Scientist: The target is ribosome-binding factor A from Atribacterota.

Target sequence: MKSYRSQRLAELIKREIATMVLSDAADPRIKRMTITHVNITPDLKIARIFVTFPGNKNEVEESFQALLKASRFIRSHISQNIRIRYMPEIEFIYDTSLEKAYQVIDLINQIGRKNGS

Starting minibinder: DPSDDLYAYGAFIYALDRLIELLRAFQGGEMTASEVLNETIALQESFIRKVPGPLSDYMQEKKDLVMDLMRRVAELMRANQ

Predicted complex (target, then binder):
């Protein structure tokens, strides 16, 4: 179980990023970002932000690369608005787990339909 | 650290990718149901060792989903032996 301090900070970071992404100044390629999970290490040095984007493979890659290029700006913005003593480093991780789970389910169903006939 | 969320996430992705490979190998006739079943059981055992817990609520939901999918693949392969 994560510490209360890391959980609270994760929720604050998630809210601040969501607010920034909804602003009119945000890069259009990252406005469609969904944050699925924020994990902060117990020592509070690293915040891992798991994200998804809608679209095809090329659109998703473009959006994620735009996000990575904006990461220093995002970190700076969060630091200014949350006013925490030690701002963690930010790592964005593209979350593919749901897409892969759907692929497994689809394959199970395909095989089951053939054998059920 | 085995309880690190990043390590757990990597294990989730590995398990899901492995299940996709195994199911496609079965569909393509490259592996028998018995071979896929054995590999799925080995994957379950390895996954449990890699992701013992505790996890955040989101990561625990994901762990439960991956465990359920491995179980469903094993059941499917037993039916196809």
């Amino acid at each position: 179980m994560k510490s209360y301090r890391s959980q609270r900070l994760a929720e604050l970071i998630k809210r601040e990023i969501a607010t920034m992404v909804l602003s009119d100044a945000a890069d259009p390629r990252i406005k469609r970002m969904t944050i699925t999970h924020v994990n902060i290490t117990p020592d509070l040095k690293i915040a891992r932000i798991f994200v998804t984007f809608p679209g095809n493979k090329n659109e998703v890659e473009e959006s994620f690369q735009a996000l990575l290029k904006a990461s220093r700006f995002i970190r700076s913005h969060i630091s200014q608005n949350i006013r925490i003593r030690y701002m963690p480093e930010i790592e964005f991780i593209y979350d593919t787990s749901l897409e892969k789970a759907y692929q497994v389910i689809d394959l199970i169903n395909q095989i089951g339909r053939k054998n059920g006939s | 650290d085995p309880s690190d969320d990043l390590y757990a996430y990597g294990a989730f992705i590995y398990a899901l990718d492995r299940l996709i490979e195994l199911l496609r190998a079965f569909q393509g006739g490259e592996m028998t149901a018995s071979e896929v079943l054995n590999e799925t059981i080995a994957l379950q055992e390895s996954f449990i060792r890699k992701v013992p817990g505790p996890l955040s609520d989101y990561m625990q939901e994901k762990k439960d989903l991956v465990m359920d999918l491995m179980r469903r693949v094993a059941e499917l392969m037993r039916a196809n032996q």

All structures and binding effects here are model predictions, so experiments might show something different.

What happens with Y9F and R24E in the binder?

Colleague: Predicted binding is unchanged, so the start remains the running best. Without the hydroxyl, F9 loses the hydrogen bonds to target D95 and the backbone of Y94 and T96. Its ring still lies against target F50 and D95 and now meets I93, which may compensate. E24 touches target L107, as the arginine does.

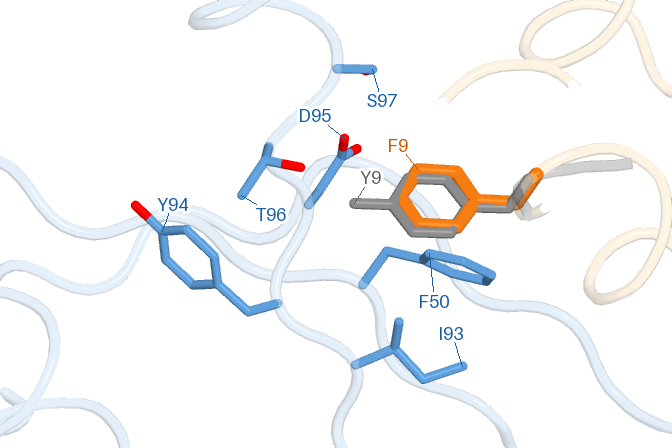
Y9F beside target F50 and I93 to S97, with the old side chain gray, the new one orange and target residues blue. In every panel, a dashed line is a polar contact in that particular model; only those that persist from model to model count as bonds in the text.

Scientist: What about L23I?

Colleague: It is predicted to be harmless, with no gain, and is not kept. Leucine reaches target V104, L107 and I111, a hydrophobic stretch of helix. Isoleucine, which branches closer to the backbone, misses V104, so that contact appears dispensable.

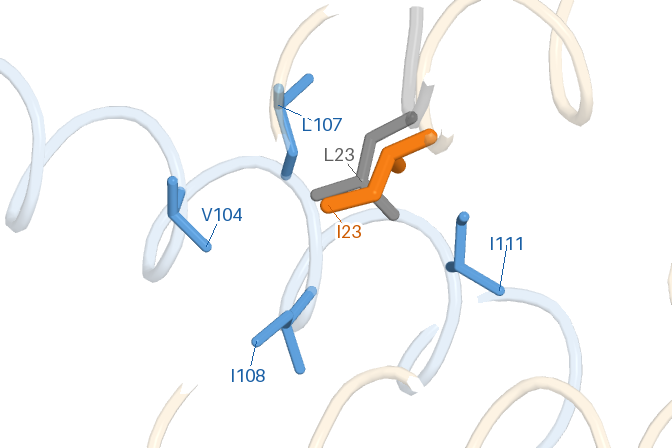
L23I beside target V104, L107, I108 and I111.

Scientist: And R24H?

Colleague: This mutant matches the running best in silico. Histidine rests against target L107 as arginine does, while binder L23 slips off V104. Position 24 seems not to need a full positive charge.

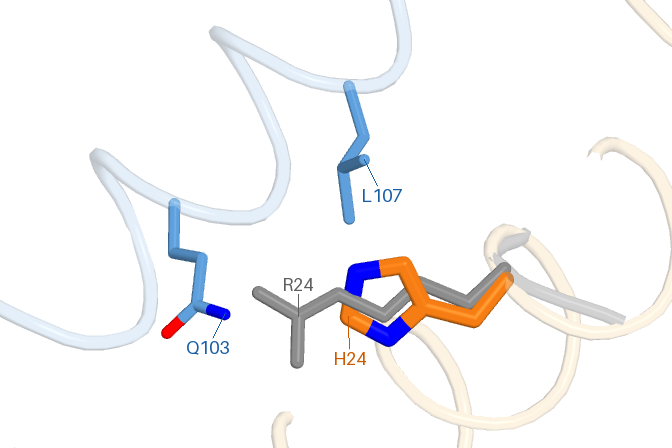
R24H near target Q103 and L107.

Scientist: How does Y9I with L76M fare?

Colleague: The mutant is predicted to bind more weakly and is dropped. I9 still touches target F50 and D95 but has neither tyrosine's ring nor its hydrogen bonds, while M76 retains the contacts with target I108 and I111. Binder M59 also loses target H37. Since phenylalanine is tolerated at position 9, the missing ring is a plausible cause, though neither edit is isolated.

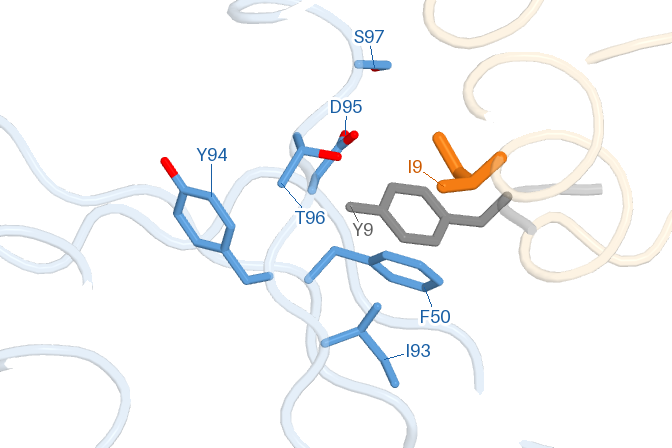
Y9I beside target F50 and I93 to S97.

Scientist: What does M59Q do?

Colleague: It leaves predicted binding about the same. Methionine lies against target H37, on a strand, whereas the more polar glutamine only grazes it. Binder Y9 also loses its hydrogen bond to target D95, so neither interaction looks essential.

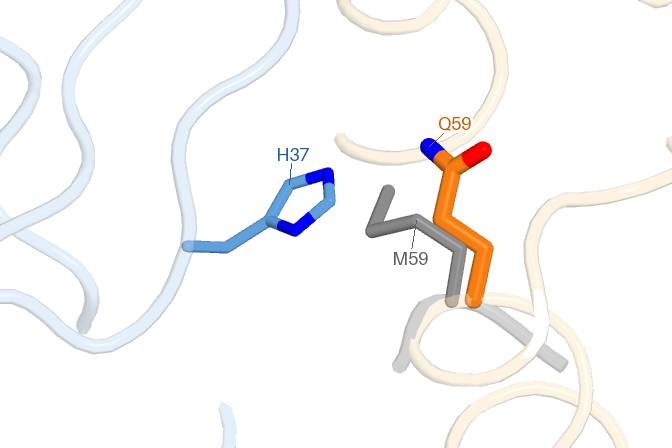
M59Q near target H37.

Scientist: Suppose we combine Y9R and F26P.

Colleague: Predicted binding is greatly reduced. R9 keeps contact with target F50 but gives up D95 and the backbone hydrogen bonds. P26 loses phenylalanine's contact with target I111, and binder L6 leaves target R48. Arginine is a poor substitute for an aromatic ring, and proline, lacking a backbone amide hydrogen, may distort the binder's first helix. Either or both could be responsible.

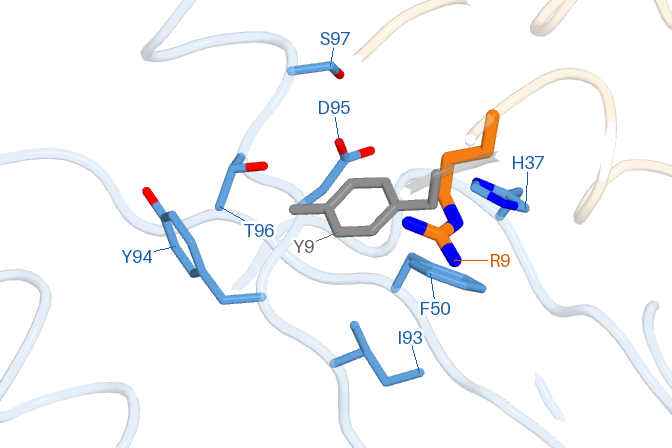
Y9R among target H37, F50 and I93 to S97.

Scientist: What is the effect of L23T?

Colleague: The edit is predicted to be harmless. Of leucine's target partners, V104, L107 and I111, the smaller, polar threonine retains only L107. Neighbouring binder residues also cover this patch, which may explain the tolerance.

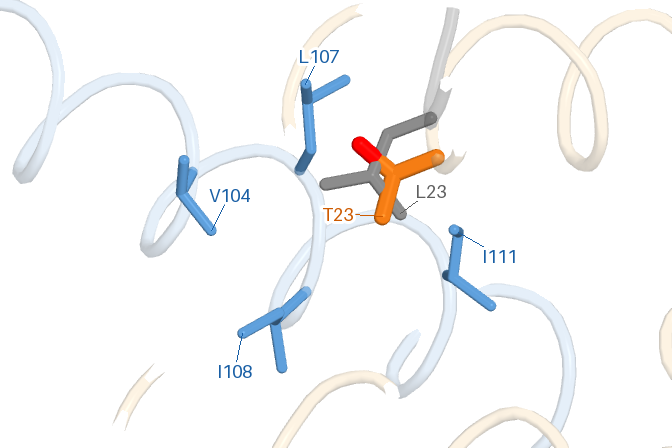
L23T beside target V104, L107, I108 and I111.

Scientist: And I20Y?

Colleague: Predicted binding holds steady. Isoleucine sits among target K100, Q103, V104 and L107, while tyrosine meets only Q103 and L107, and binder L23 loses V104. The ring's broad surface may offset the narrower set of partners.

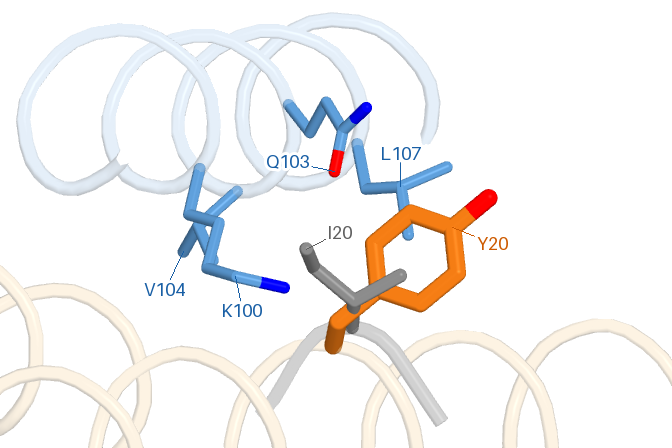
I20Y near target K100, Q103, V104 and L107.

Scientist: What comes of D17P plus L23Y?

Colleague: This mutant underperforms badly in silico. In the running best, D17 forms a salt bridge with target K100, and L23 meets target V104, L107 and I111. The mutant cannot be placed reliably on the target, so its contacts are unknown. Proline removes the charge and may kink the helix, while tyrosine may crowd the interface, but their effects cannot be separated.

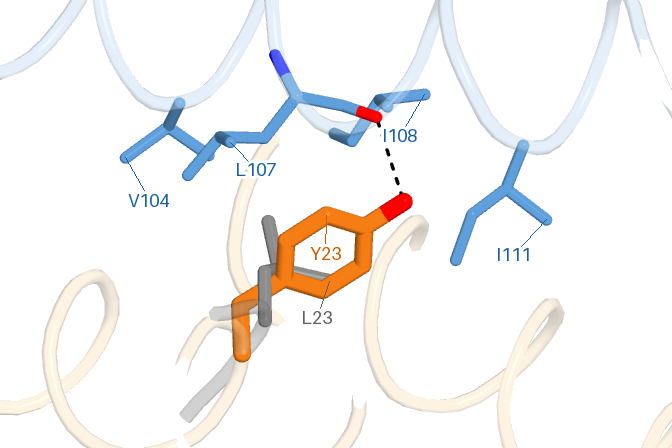
L23Y with target V104, L107, I108 and I111.

Scientist: How about I20W?

Colleague: There is no real change in predicted binding. Like tyrosine, tryptophan keeps target Q103 and L107 and gives up K100 and V104. Position 20 appears to accept bulk without profiting from it.

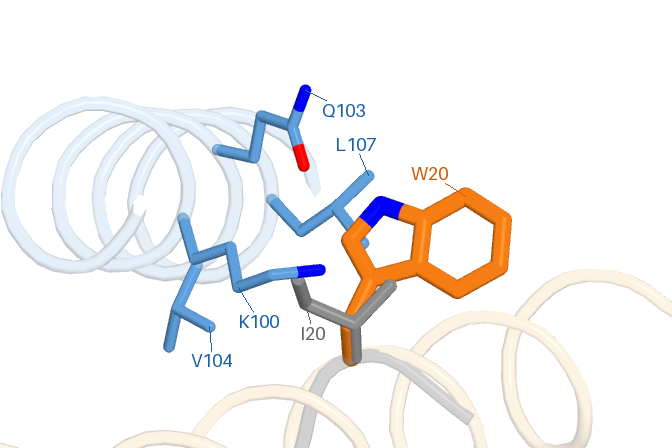
I20W near target K100, Q103, V104 and L107.

Scientist: What if I20R comes with Y58F?

Colleague: The pair performs on a par with the running best in silico. R20 keeps target L107 and hydrogen bonds to Q103, but loses V104 and brings a positive charge close to K100. F58 stays against target T36 and H37 without tyrosine's hydrogen bond to D95, which now forms a salt bridge with binder K62. Gains and losses may cancel.

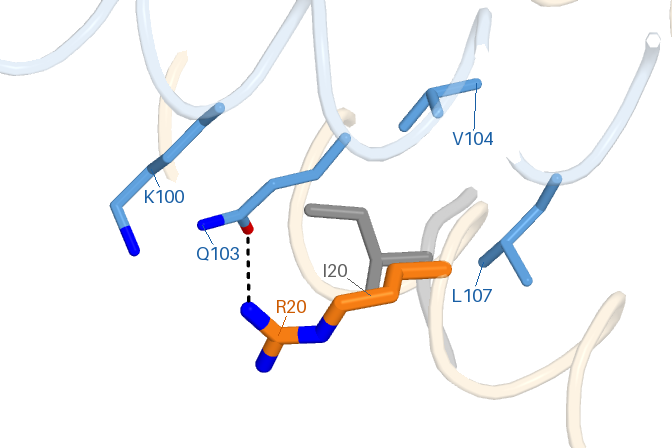
I20R near target K100, Q103, V104 and L107.

Scientist: And L6G together with L69F?

Colleague: Predicted binding is again unchanged. Glycine gives up leucine's packing against target R48 and only brushes it and N39. F69 occupies the same target patch as leucine, A101, V104 and I105, while binder L16 loses A101 and binder L19 and L23 lose V104. The larger ring may be taking over surface from its neighbours.

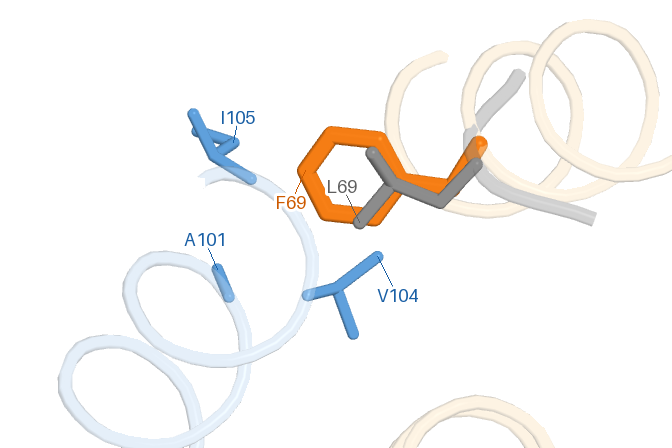
L69F beside target A101, V104 and I105.

Scientist: What does Y58F do alone?

Colleague: It is predicted to be harmless. The ring still covers target T36 and H37, and as the hydrogen bond to target D95 disappears, binder K62 again pairs with that aspartate. The hydroxyl seems replaceable, perhaps because D95 finds another partner.

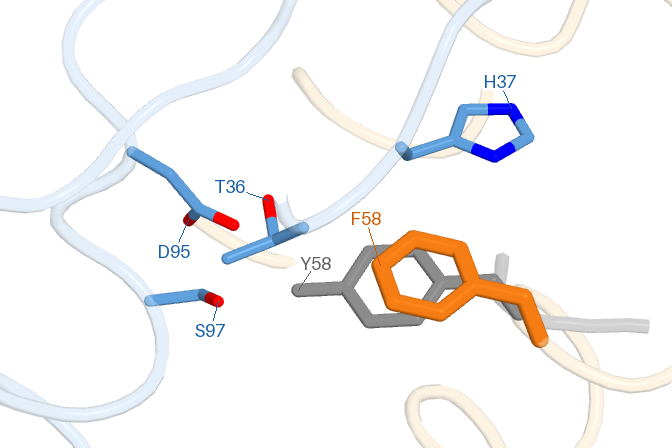
Y58F among target T36, H37, D95 and S97.

Scientist: How do L16M and Q60K compare with the running best?

Colleague: The mutant draws level in silico, so the running best is still the start. Methionine, flexible and similar in size to leucine, keeps the contacts with target S97, K100 and A101. Neither glutamine nor lysine at position 60 engages the target consistently.

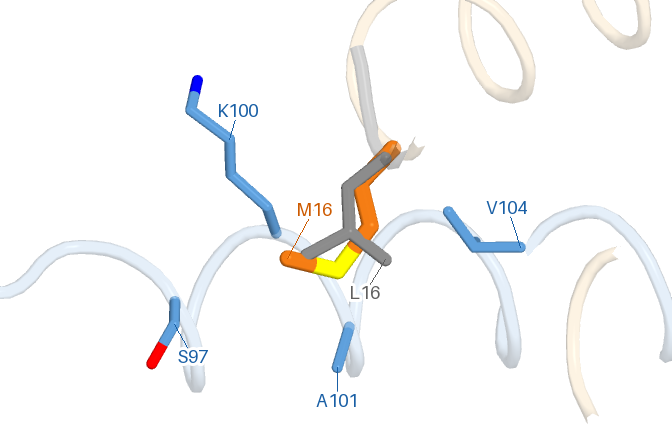
L16M beside target S97, K100, A101 and V104.

Scientist: What about D5E?

Colleague: Predicted binding is improved, and this mutant becomes the running best. Glutamate keeps aspartate's hydrogen bonds to target H37 and N39, but loses the salt bridge with K2 and the packing against N39. Binder Y9 also loses its bond to the target Y94 backbone. The longer side chain may allow better hydrogen bond geometry, though the contacts alone do not explain the gain.

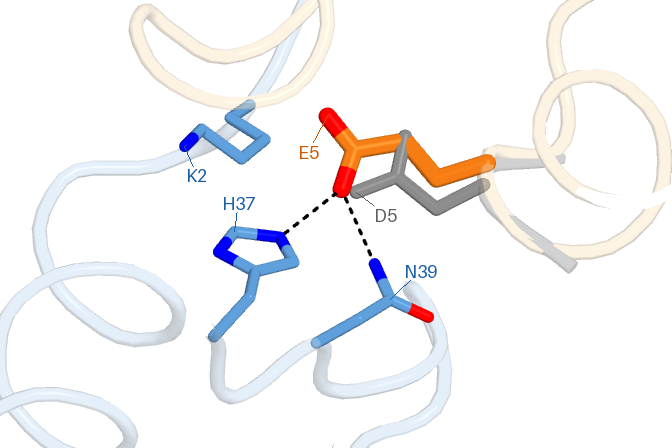
D5E near target K2, H37 and N39.

Scientist: With E5 in place, what do I20R and K62R do?

Colleague: The mutant is predicted to bind more tightly, and both edits join the running best. R20 again touches target L107 and bonds to Q103, despite the like charge of K100 nearby. R62 preserves lysine's hydrogen bond to target S97 and shifts its packing from S97 to L98. Binder L65 gains target A101, and binder Y9 regains the Y94 backbone. Because I20R with Y58F is neutral, it is tempting to credit K62R, but the backgrounds differ and no mutant isolates it.

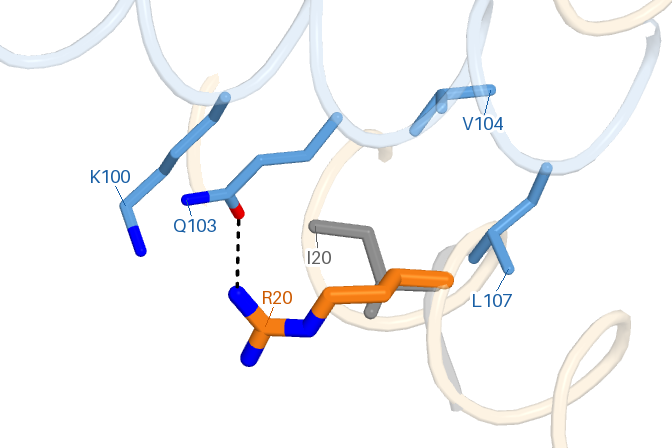
I20R beside target K100, Q103, V104 and L107.

Scientist: And adding F12V and L55W to that?

Colleague: This mutant outperforms the running best in silico and replaces it. F12 has no lasting contact with the target, and V12 only skims target S97. In a binder loop, L55 makes a backbone hydrogen bond to target K2, whereas W55 has no stable target partner. Binder M59 loses target H37 and F50, and binder Y9 loses the Y94 backbone again. These contacts do not account for the gain, which might arise from packing within the binder.

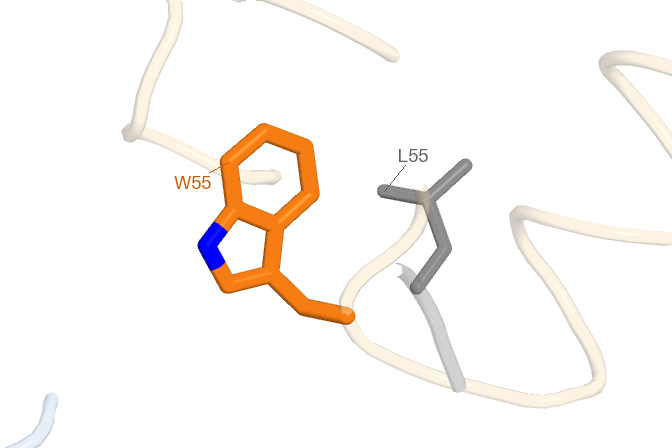
L55W, with no target residue close enough to be drawn.

Scientist: Which design is best overall?

Colleague: That one, carrying D5E, F12V, I20R, L55W and K62R. It is predicted to bind far more tightly than the start, and its interface is modelled with confidence.

Final sequence: DPSDELYAYGAVIYALDRLRELLRAFQGGEMTASEVLNETIALQESFIRKVPGPWSDYMQERKDLVMDLMRRVAELMRANQ

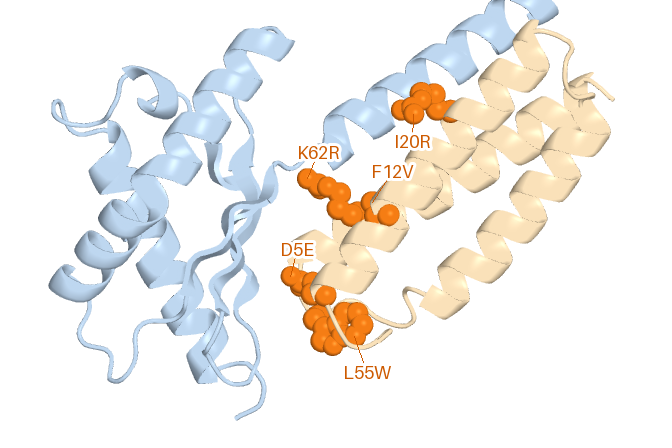
The whole final complex, with the target pale blue, the binder pale orange and side chains that differ from the start as orange spheres.

Scientist: So what does this target want from a binder?

Colleague: The predictions favor a hydrophobic face along the target helix bearing A101, V104, I105, L107, I108 and I111. Binder L16, L19, L23 and F26 supply it from the first helix, and L65, L69, V73 and L76 from the third. Polar contacts border it: binder D17, Q27 and N80 meet target K100, Q110 and N115, respectively, though none is tested alone.

At the target's strands and around its D95, the predictions favor an aromatic ring at binder position 9, against target F50, and glutamate over aspartate at position 5, facing target H37 and N39. Tyrosine or phenylalanine serves at binder position 58, and binder D4 pairs with target R48. Binder R20 with R62, and V12 with W55, are favored as pairs, the latter with hardly any direct contact.

Binder positions 20, 23 and 24 tolerate varied side chains. The predictions argue against proline in the first helix and against removing the ring at position 9, with the caution that both lessons come from mutants carrying two edits.